The binder covers a stretch of the venom metalloproteinase antarease-like TtrivMP_A that runs from an exposed helix, across the edge of a strand, into a histidine-lined cleft of its Peptidase M12B domain. It is a nanobody, which meets the helix with CDR1, CDR2 and part of its framework while CDR3 reaches into the cleft. All structures and binding effects here are computed, not measured.

Target sequence: IVVEYYIVTDSAFTKRFKSNSALTNYVTVMFTGVQNLMDTLELGIGVRLLGVTAFNEETEPSFIKDNLIPGPPEAFEPDVLITAMSQYYCNHQTGLAKDTDLIFLITARGMGDPREDGTVDINTAGIANSAGVCKPCLKAGIATDDSNYNERVDTLAHESVHLLGSPHDGEGPDQVSVEGSPGAANCPAKAGYIMGNRKDPNKYKFSPCTKKCVEYLLSKPTAFCIFEQ

Starting nanobody: QVQLVESGGGLVQAGGSLRLSCAASGFTFSIKVTAWYRQAPGKEREWVAAIISSGGRTRYADSVKGRFTISRDNAKNTVYLQMNSLKPEDTAVYYCNVSARISGDSTPFYWGQGTQVTVSA

Modelled complex:
């Protein structure tokens, strides 16, 4: 079982790097870390980086450009951005976007809720479509990564298992867009796993409930693209 | 229980008009984006139009710009798709879709059952 990722980066992330090679090396190292966290599910899931597209200001697609909240600092509303991304790739099912199991945007811009004064309350490190894996119109996730953020690998793994059908620890099956999911109500958030409060000694592991939810989704026909690699 | 019910589909001649409705109920949380998608037999599902609940911003796929209009009646919790100047290539099942925020970083999607639109030449 291998989950294939297509990574796209916005212009703010891309300009942190002197070259596309430097950016690609950075992302490749991140995905070594994502693999290590995914291994704690004990489901034999491999993580493969299918490709990286680094957008600059001239090549940035409309789902990014049209949804930017002007700064300073520039930011996104996460619900608006992820749905625009999903709609964009739903209508651009070609190349790597078609072939991949998941698409992730990595942005150096913050995400959060707009305030009445026009500023943005930066409060969101990532967002993902629930159980969207393999679904061309729903396989999207977003993670922030700026130079000061230290939990970027953890955020990618956290959002990846949302796409693989897991809620937060402590949440029932109603929080998952998969009928019949066992949910995670029996795994309290304060146990400190990745889908909970992220505390030692469990902060680099997934809970048994996350394992069960992911395993359940993998039994469904809609997850078959992972097996076809 | 979350429900989306589409209505207003039917058979219409090319050049005609239809108005689709999507009535949403059973939500205990804020709906952030409502969208219409369509799928013709043997084709991939495609996005048609969206309305963002904050500010009422609308977006349209290029194939429908200028012909389709999405709008929202907040009092009825209903989103409409006004389809004018219909063409045979608009023939499809049209689906309503909502995006909601439940936990702050997980976005469940909810689909309606679909309504058939058939445009005859």
């Amino acid at each position: 079982i291998v989950v294939e990722y297509y990574i796209v980066t916005d212009s703010a992330f891309t300009k942190r790097f002197k070259s596309n090679s430097a950016l690609t090396n950075y992302v490749t190292v991140m995905f070594t870390g994502v693999q290590n966290l995914m291994d704690t599910l004990e489901l034999g899931i491999g993580v493969r980086l299918l490709g990286v597209t680094a957008f600059n200001e001239e090549t940035e697609p409309s789902f990014i450009k049209d949804n930017l909240i002007p700064g300073p600092p520039e930011a996104f509303e996460p619900d608006v951005l992820i749905t625009a991304m999903s709609q964009y790739y739903c209508n651009h099912q070609t190349g790597l976007a078609k072939d991949t199991d998941l698409i992730f945007l990595i942005t150096a811009r913050g995400m959060g809720d707009p305030r009445e004064d026009g500023t943005v309350d930066i409060n969101t490190a990532g967002i993902a479509n629930s159980a969207g894996v393999c679904k061309p119109c729903l396989k999207a996730g977003i993670a922030t990564d700026d130079s000061n953020y230290n939990e970027r690998v953890d955020t990618l793994a956290h959002e990846s298992v949302h796409l693989l059908g897991s809620p937060h620890d402590g949440e029932g099956p109603d929080q998952v867009s998969v009928e019949g999911s066992p949910g995670a109500a029996n795994c309290p958030a304060k146990a400190g796993y990745i889908m909970g409060n992220r505390k030692d000694p469990n902060k680099y592991k997934f809970s048994p409930c996350t394992k069960k939810c992911v395993e359940y989704l993998l039994s469904k026909p809609t997850a078959f693209c992972i097996f076809e690699q | 229980q979350v429900q989306l019910v589409e209505s207003g589909g039917g058979l219409v001649q090319a050049g005609g008009s239809l108005r689709l409705s999507c009535a949403a109920s059973g939500f205990t949380f804020s709906i952030k984006v409502t969208a219409w998608y369509r799928q013709a037999p043997g084709k991939e599902r495609e996005w048609v139009a969206a309305i963002i609940s904050s500010g009422g911003r609308t977006r349209y796929a290029d194939s429908v710009k200028g012909r389709f209009t999405i709008s929202r009646d907040n009092a009825k919790n209903t989103v409409y798709l006004q389809m004018n100047s219909l063409k045979p290539e608009d023939t499809a099942v049209y689906y309503c879709n909502v995006s909601a925020r439940i936990s702050g970083d997980s976005t469940p999607f909810y689909w309606g059952q679909g309504t058939q639109v058939t445009v005859s030449a």

Numbering is sequential along each chain, with no antibody scheme. Each step makes a substitution in the baseline, the best design so far.

## Step 1: S106L

Q: What does leucine do in place of CDR3's Ser106?

A: S106L comes out ahead in the prediction and joins the baseline. Serine rests against target His162; leucine keeps that contact and adds target Ser130 and Pro167, probably filling spare room with nonpolar surface. Binder Ser103 also gains a hydrogen bond to target Glu171.

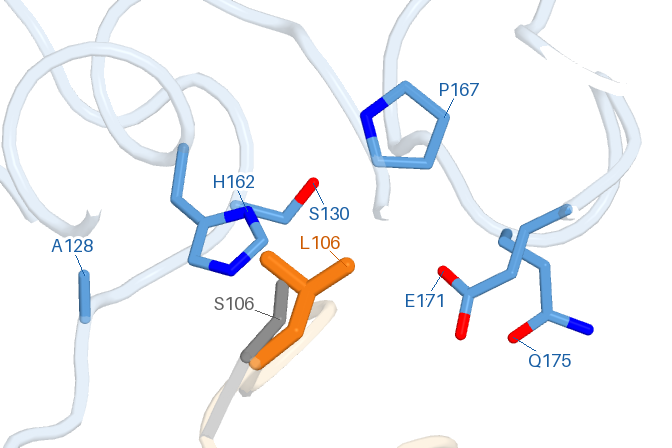
S106L, with the old side chain gray, the new one orange, and target residues including Ser130, His162 and Pro167 blue. Dashes in these pictures mark polar contacts in a single prediction; the text follows the consensus of the predictions, so the two can differ.

## Step 2: F109H

Q: Can histidine stand in for CDR3's Phe109?

A: F109H comes out about level in the prediction and is not kept. Both rings lie against target Asn129 and Leu138. Histidine adds a hydrogen bond to that asparagine, with no clear benefit.

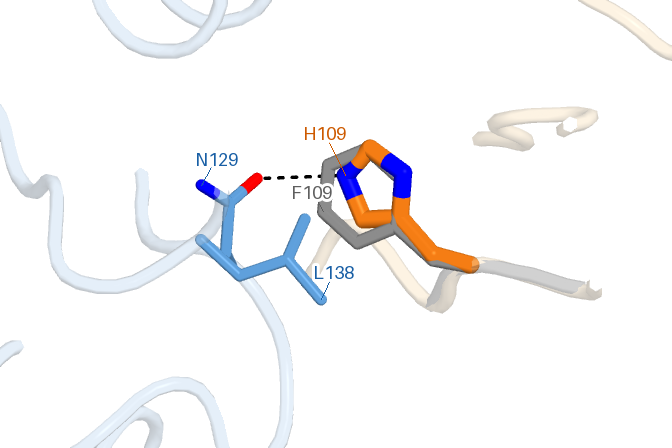
F109H beside target Asn129 and Leu138.

## Step 3: F109L

Q: What about leucine at the same position?

A: The prediction puts F109L far behind. Leucine still meets target Leu138 but loses Asn129. Since histidine is tolerated, a flat ring seems to matter more than hydrophobicity.

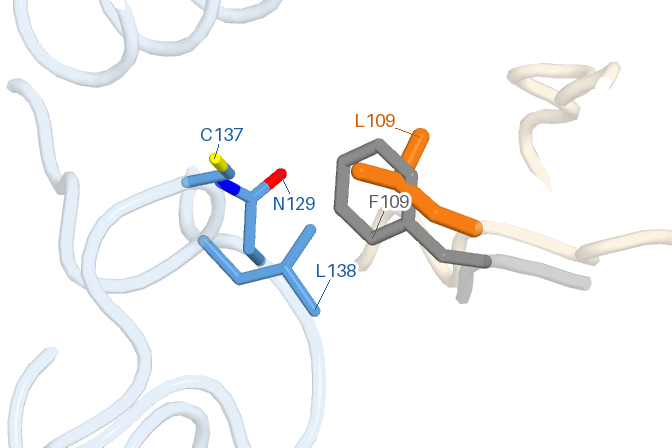
F109L with target Asn129, Cys137 and Leu138.

## Step 4: S99D

Q: How does aspartate fare at CDR3's Ser99?

A: S99D comes out far behind in the prediction. Serine only grazes target Thr83. Aspartate hydrogen-bonds to it but sits near target Asp79, where the like charges probably repel. Binder Ser103 also loses its bond to target Glu171.

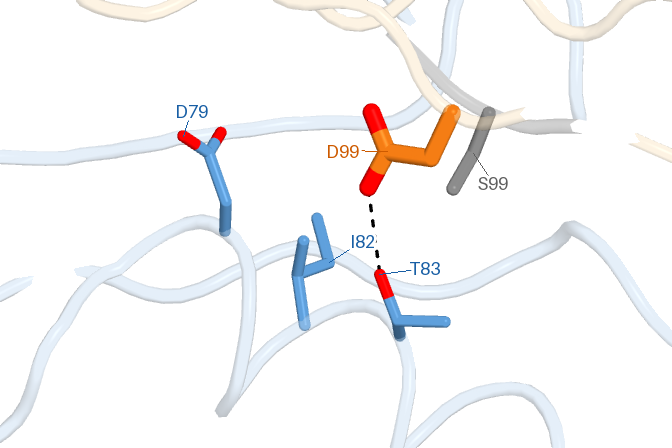
S99D near target Asp79, Ile82 and Thr83.

## Step 5: S99K

Q: And the opposite charge there?

A: S99K also lands far behind in the prediction. The modelled pose is too uncertain to interpret, though with both charges disfavored, the position may need something small and neutral.

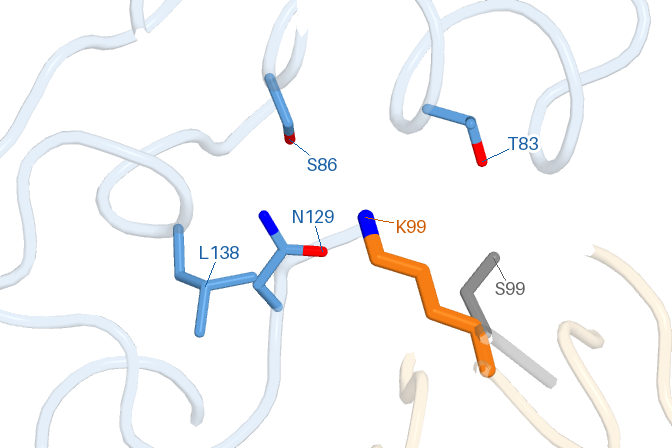
S99K with target Thr83, Ser86, Asn129 and Leu138.

## Step 6: T107K

Q: What happens when CDR3's Thr107 becomes lysine?

A: In the prediction, T107K falls far behind. The backbone hydrogen bonds to target Ala128 and Ser130 persist, and lysine adds a salt bridge to target Asp79 and packing against Ile82. These contacts do not explain the drop.

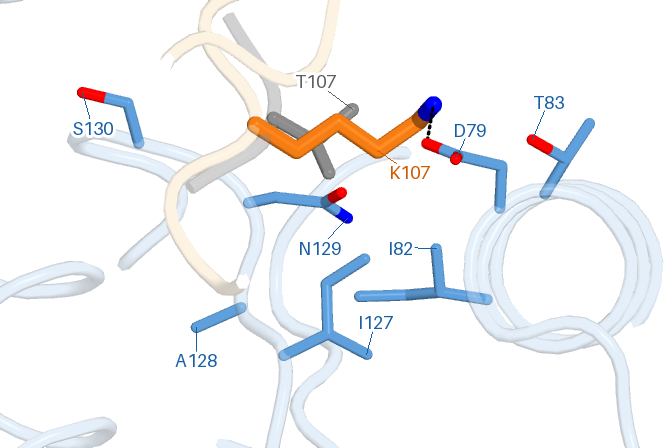
T107K among target Asp79, Ile82, Ala128 and Ser130.

## Step 7: D105L

Q: How does the cleft take leucine in place of CDR3's Asp105?

A: D105L comes out far behind in the prediction. Aspartate, though close to the target's like-charged Glu159, hydrogen-bonds to target His158, His162 and His168 and pairs backbones with Ala128. Leucine trades all this for contact with target Thr124 and Gly126. Losing the polar network likely outweighs any relief from repulsion.

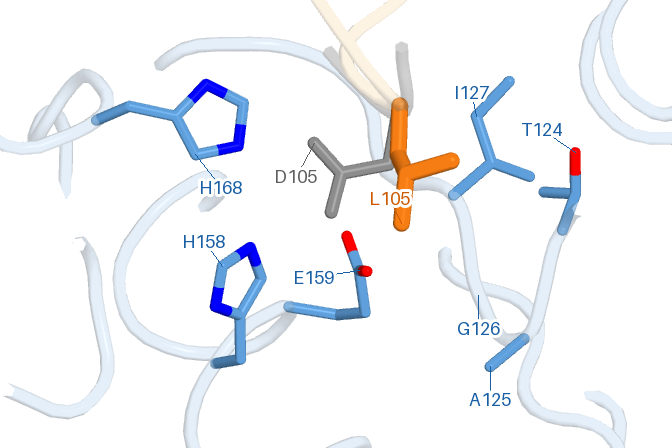
D105L with target Thr124, Gly126, His158 and His168.

## Step 8: R57I

Q: What follows from isoleucine at CDR2's Arg57?

A: The prediction leaves R57I far behind. Arginine merely brushes target Val80 in this baseline, and isoleucine finds no stable partner. The cost may be indirect, as binder Arg59 loses its packing against target Ala84 and its hydrogen bond to Gln87.

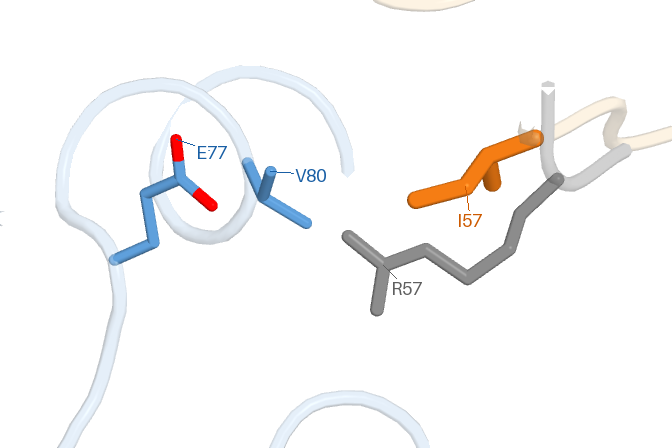
R57I near target Glu77 and Val80.

## Step 9: L106F

Q: How does phenylalanine compare with the binder's Leu106?

A: L106F comes out behind in the prediction. The ring keeps leucine's contacts with target Ser130, His162 and Pro167 and adds Gln175. Leucine beats both serine and phenylalanine, suggesting that shape counts for more than sheer bulk.

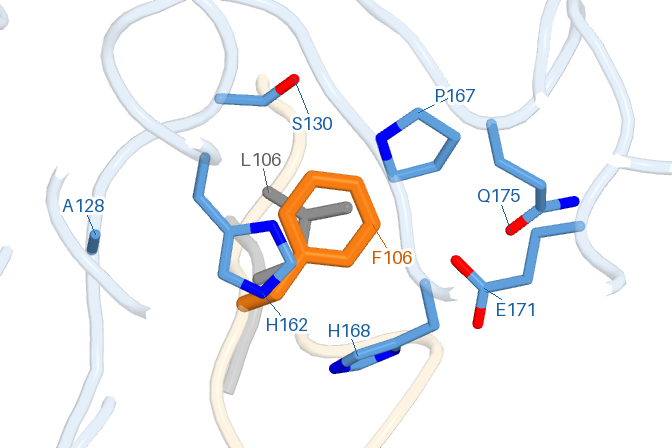
L106F among target Ser130, His162, Pro167 and Gln175.

## Step 10: T107R

Q: Does arginine suit binder position 107?

A: T107R finishes far behind in the prediction. It retains threonine's backbone pairing, lies against target Ile82 and Thr83, and hydrogen-bonds to Thr83 and Asn129. As with lysine, the added contacts give no explanation; a long, positive side chain may be hard to accommodate here.

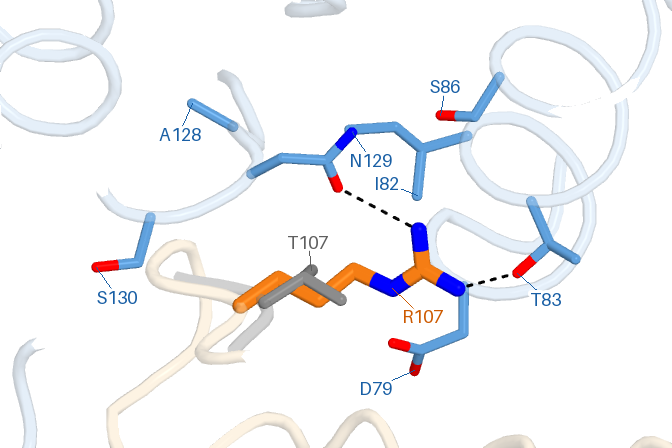
T107R with target Ile82, Thr83 and Asn129.

## Step 11: D105N

Q: What if binder Asp105 keeps its size but becomes neutral?

A: The prediction places D105N behind the baseline. Aspartate's hydrogen bonds give way to glancing contacts with target Ile127, Ala128, Glu159 and His162. Binder Arg101 also loses its salt bridge to target Asp113, and binder Thr107 its backbone bond to target Ser130. The carboxylate appears to help seat the whole loop.

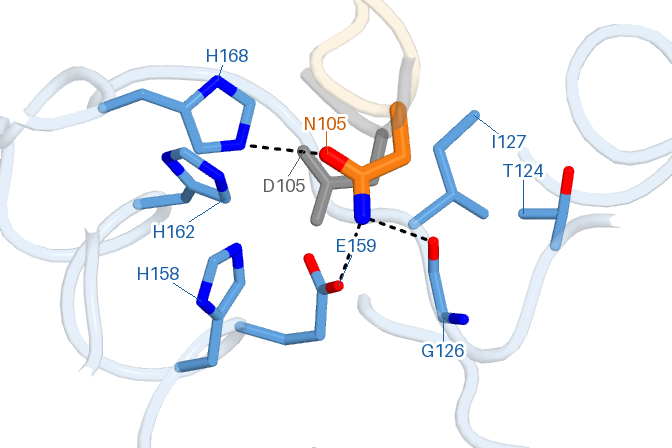
D105N beside target His158, Glu159, His162 and His168.

## Step 12: R101K

Q: Is lysine interchangeable with CDR3's Arg101?

A: R101K comes out behind in the prediction. Both side chains form salt bridges with target Asp79 and Asp113, so the contacts leave the difference unexplained.

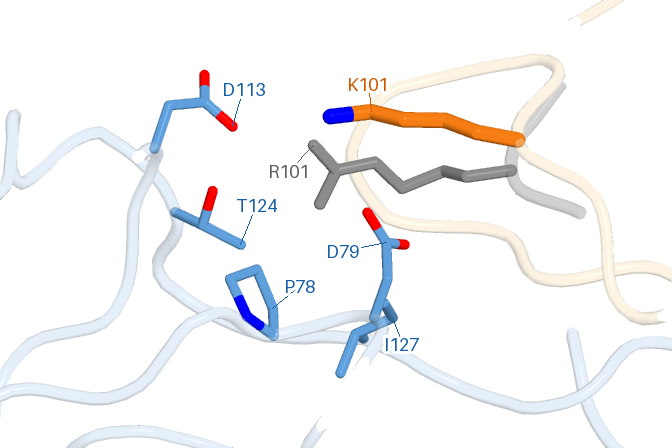
R101K with target Asp79, Asp113 and Thr124.

## Step 13: R59S

Q: What does shortening CDR2's Arg59 to serine do?

A: R59S ends up behind in the prediction. Arginine hydrogen-bonds to Thr83 and Gln87 on the target helix and leans on Ala84. Serine only skims Gln87, and is presumably too short to do more.

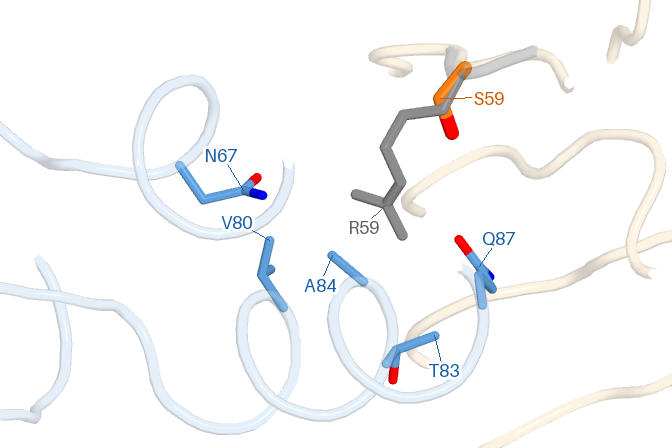
R59S facing target Thr83, Ala84 and Gln87.

## Step 14: P108R

Q: How does arginine fare at CDR3's Pro108?

A: P108R comes out ahead in the prediction and joins S106L in the baseline. Proline hardly reaches target Ser130 and Ser177, whereas arginine rests against Ser177 and hydrogen-bonds to the backbone of target Asp174. Its reach into this loop probably helps.

Shifts elsewhere may contribute too. Binder Lys32 gains salt bridges to target Glu77 and Asp79, and binder Ser99 a hydrogen bond to target Thr83, while binder Arg101 loses its bridge to Asp79.

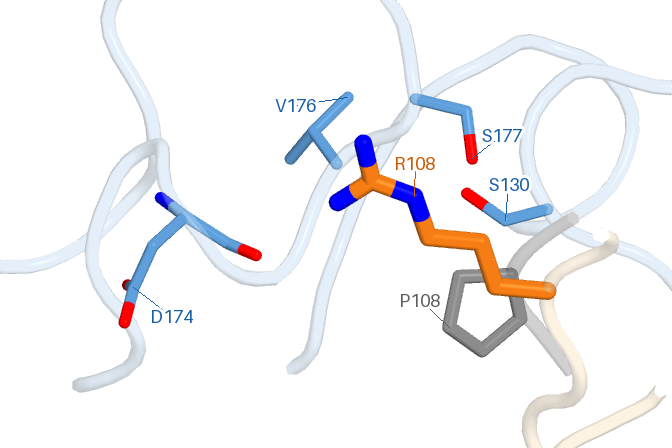
P108R beside target Ser130, Asp174 and Ser177.

## Step 15: R101H

Q: Can histidine take over from binder Arg101?

A: In the prediction, R101H falls behind the new baseline. Histidine hydrogen-bonds to target Asp79 but gives up arginine's salt bridge to Asp113 and bond to Thr124. Together with the lysine result, this suggests a preference for arginine's long reach and broad charged tip.

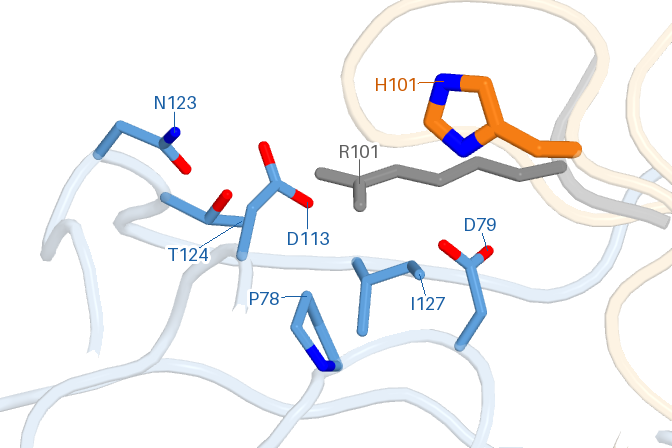
R101H with target Asp79, Asp113 and Thr124.

## Step 16: D105Q

Q: What does glutamine do at binder position 105?

A: D105Q comes out far behind in the prediction. It keeps the bonds to target Ala128 and His158 and adds one to Glu159, but loses those to His162 and His168. Every replacement tried here breaks up the histidine network, which likely explains aspartate's advantage.

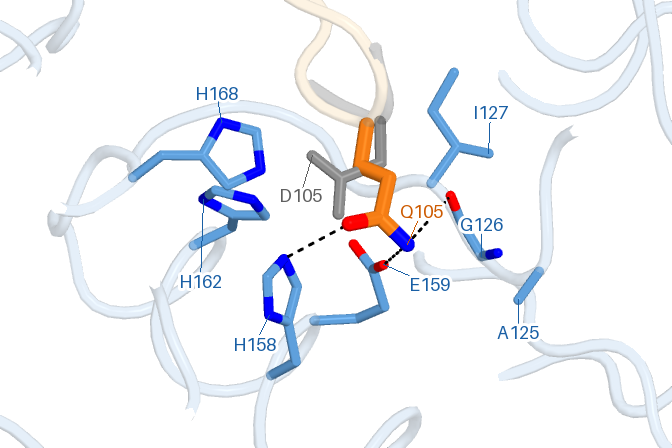
D105Q among target His158, Glu159, His162 and His168.

## Step 17: S54R

Q: What happens when CDR2's Ser54 becomes arginine?

A: The prediction has S54R roughly even with the baseline, so it is not kept. Serine has no lasting target contact, while arginine forms a salt bridge with target Glu77 and touches Pro114. The cost of ordering and desolvating a long side chain may offset those gains.

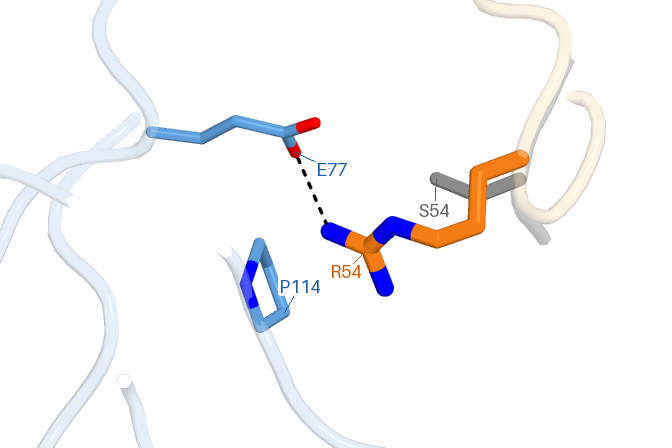
S54R near target Glu77 and Pro114.

## What this target wants

The best design is S106L+P108R, which comes out far ahead of the starting nanobody in the prediction and has a confidently modelled interface.

Final sequence: QVQLVESGGGLVQAGGSLRLSCAASGFTFSIKVTAWYRQAPGKEREWVAAIISSGGRTRYADSVKGRFTISRDNAKNTVYLQMNSLKPEDTAVYYCNVSARISGDLTRFYWGQGTQVTVSA

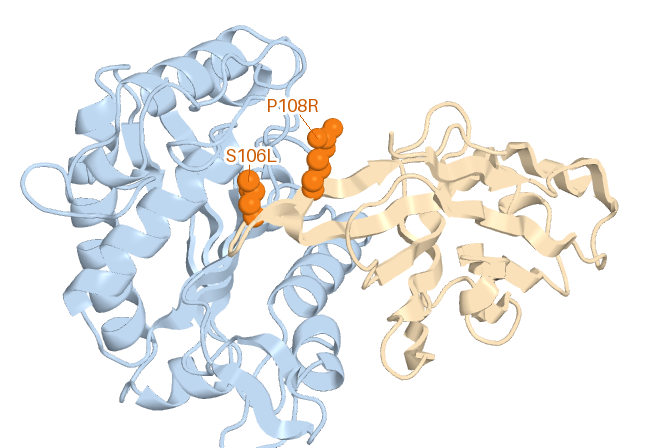
The final complex, with the target pale blue, the binder pale orange, and the S106L+P108R side chains as orange spheres.

The predictions favor a CDR3 anchored in the cleft, with binder Asp105 engaging the target's histidines and the backbones of Asp105 and Thr107 pairing with its strand. Around that anchor, they favor a medium-sized hydrophobic leucine at binder position 106, an arginine at 108 to reach the neighboring target loop, and a flat ring at 109. They also favor keeping binder Arg101 by the target's acidic residues, Arg57 and Arg59 facing the helix, and a small serine at 99.

The substitutions to avoid, on these predictions, are those that remove the binder's carboxylate at 105, put a charge at 99, or place a long basic side chain at 107. An extra salt bridge or hydrogen bond is not enough by itself: the models favor added contacts from side chains that also suit the space available.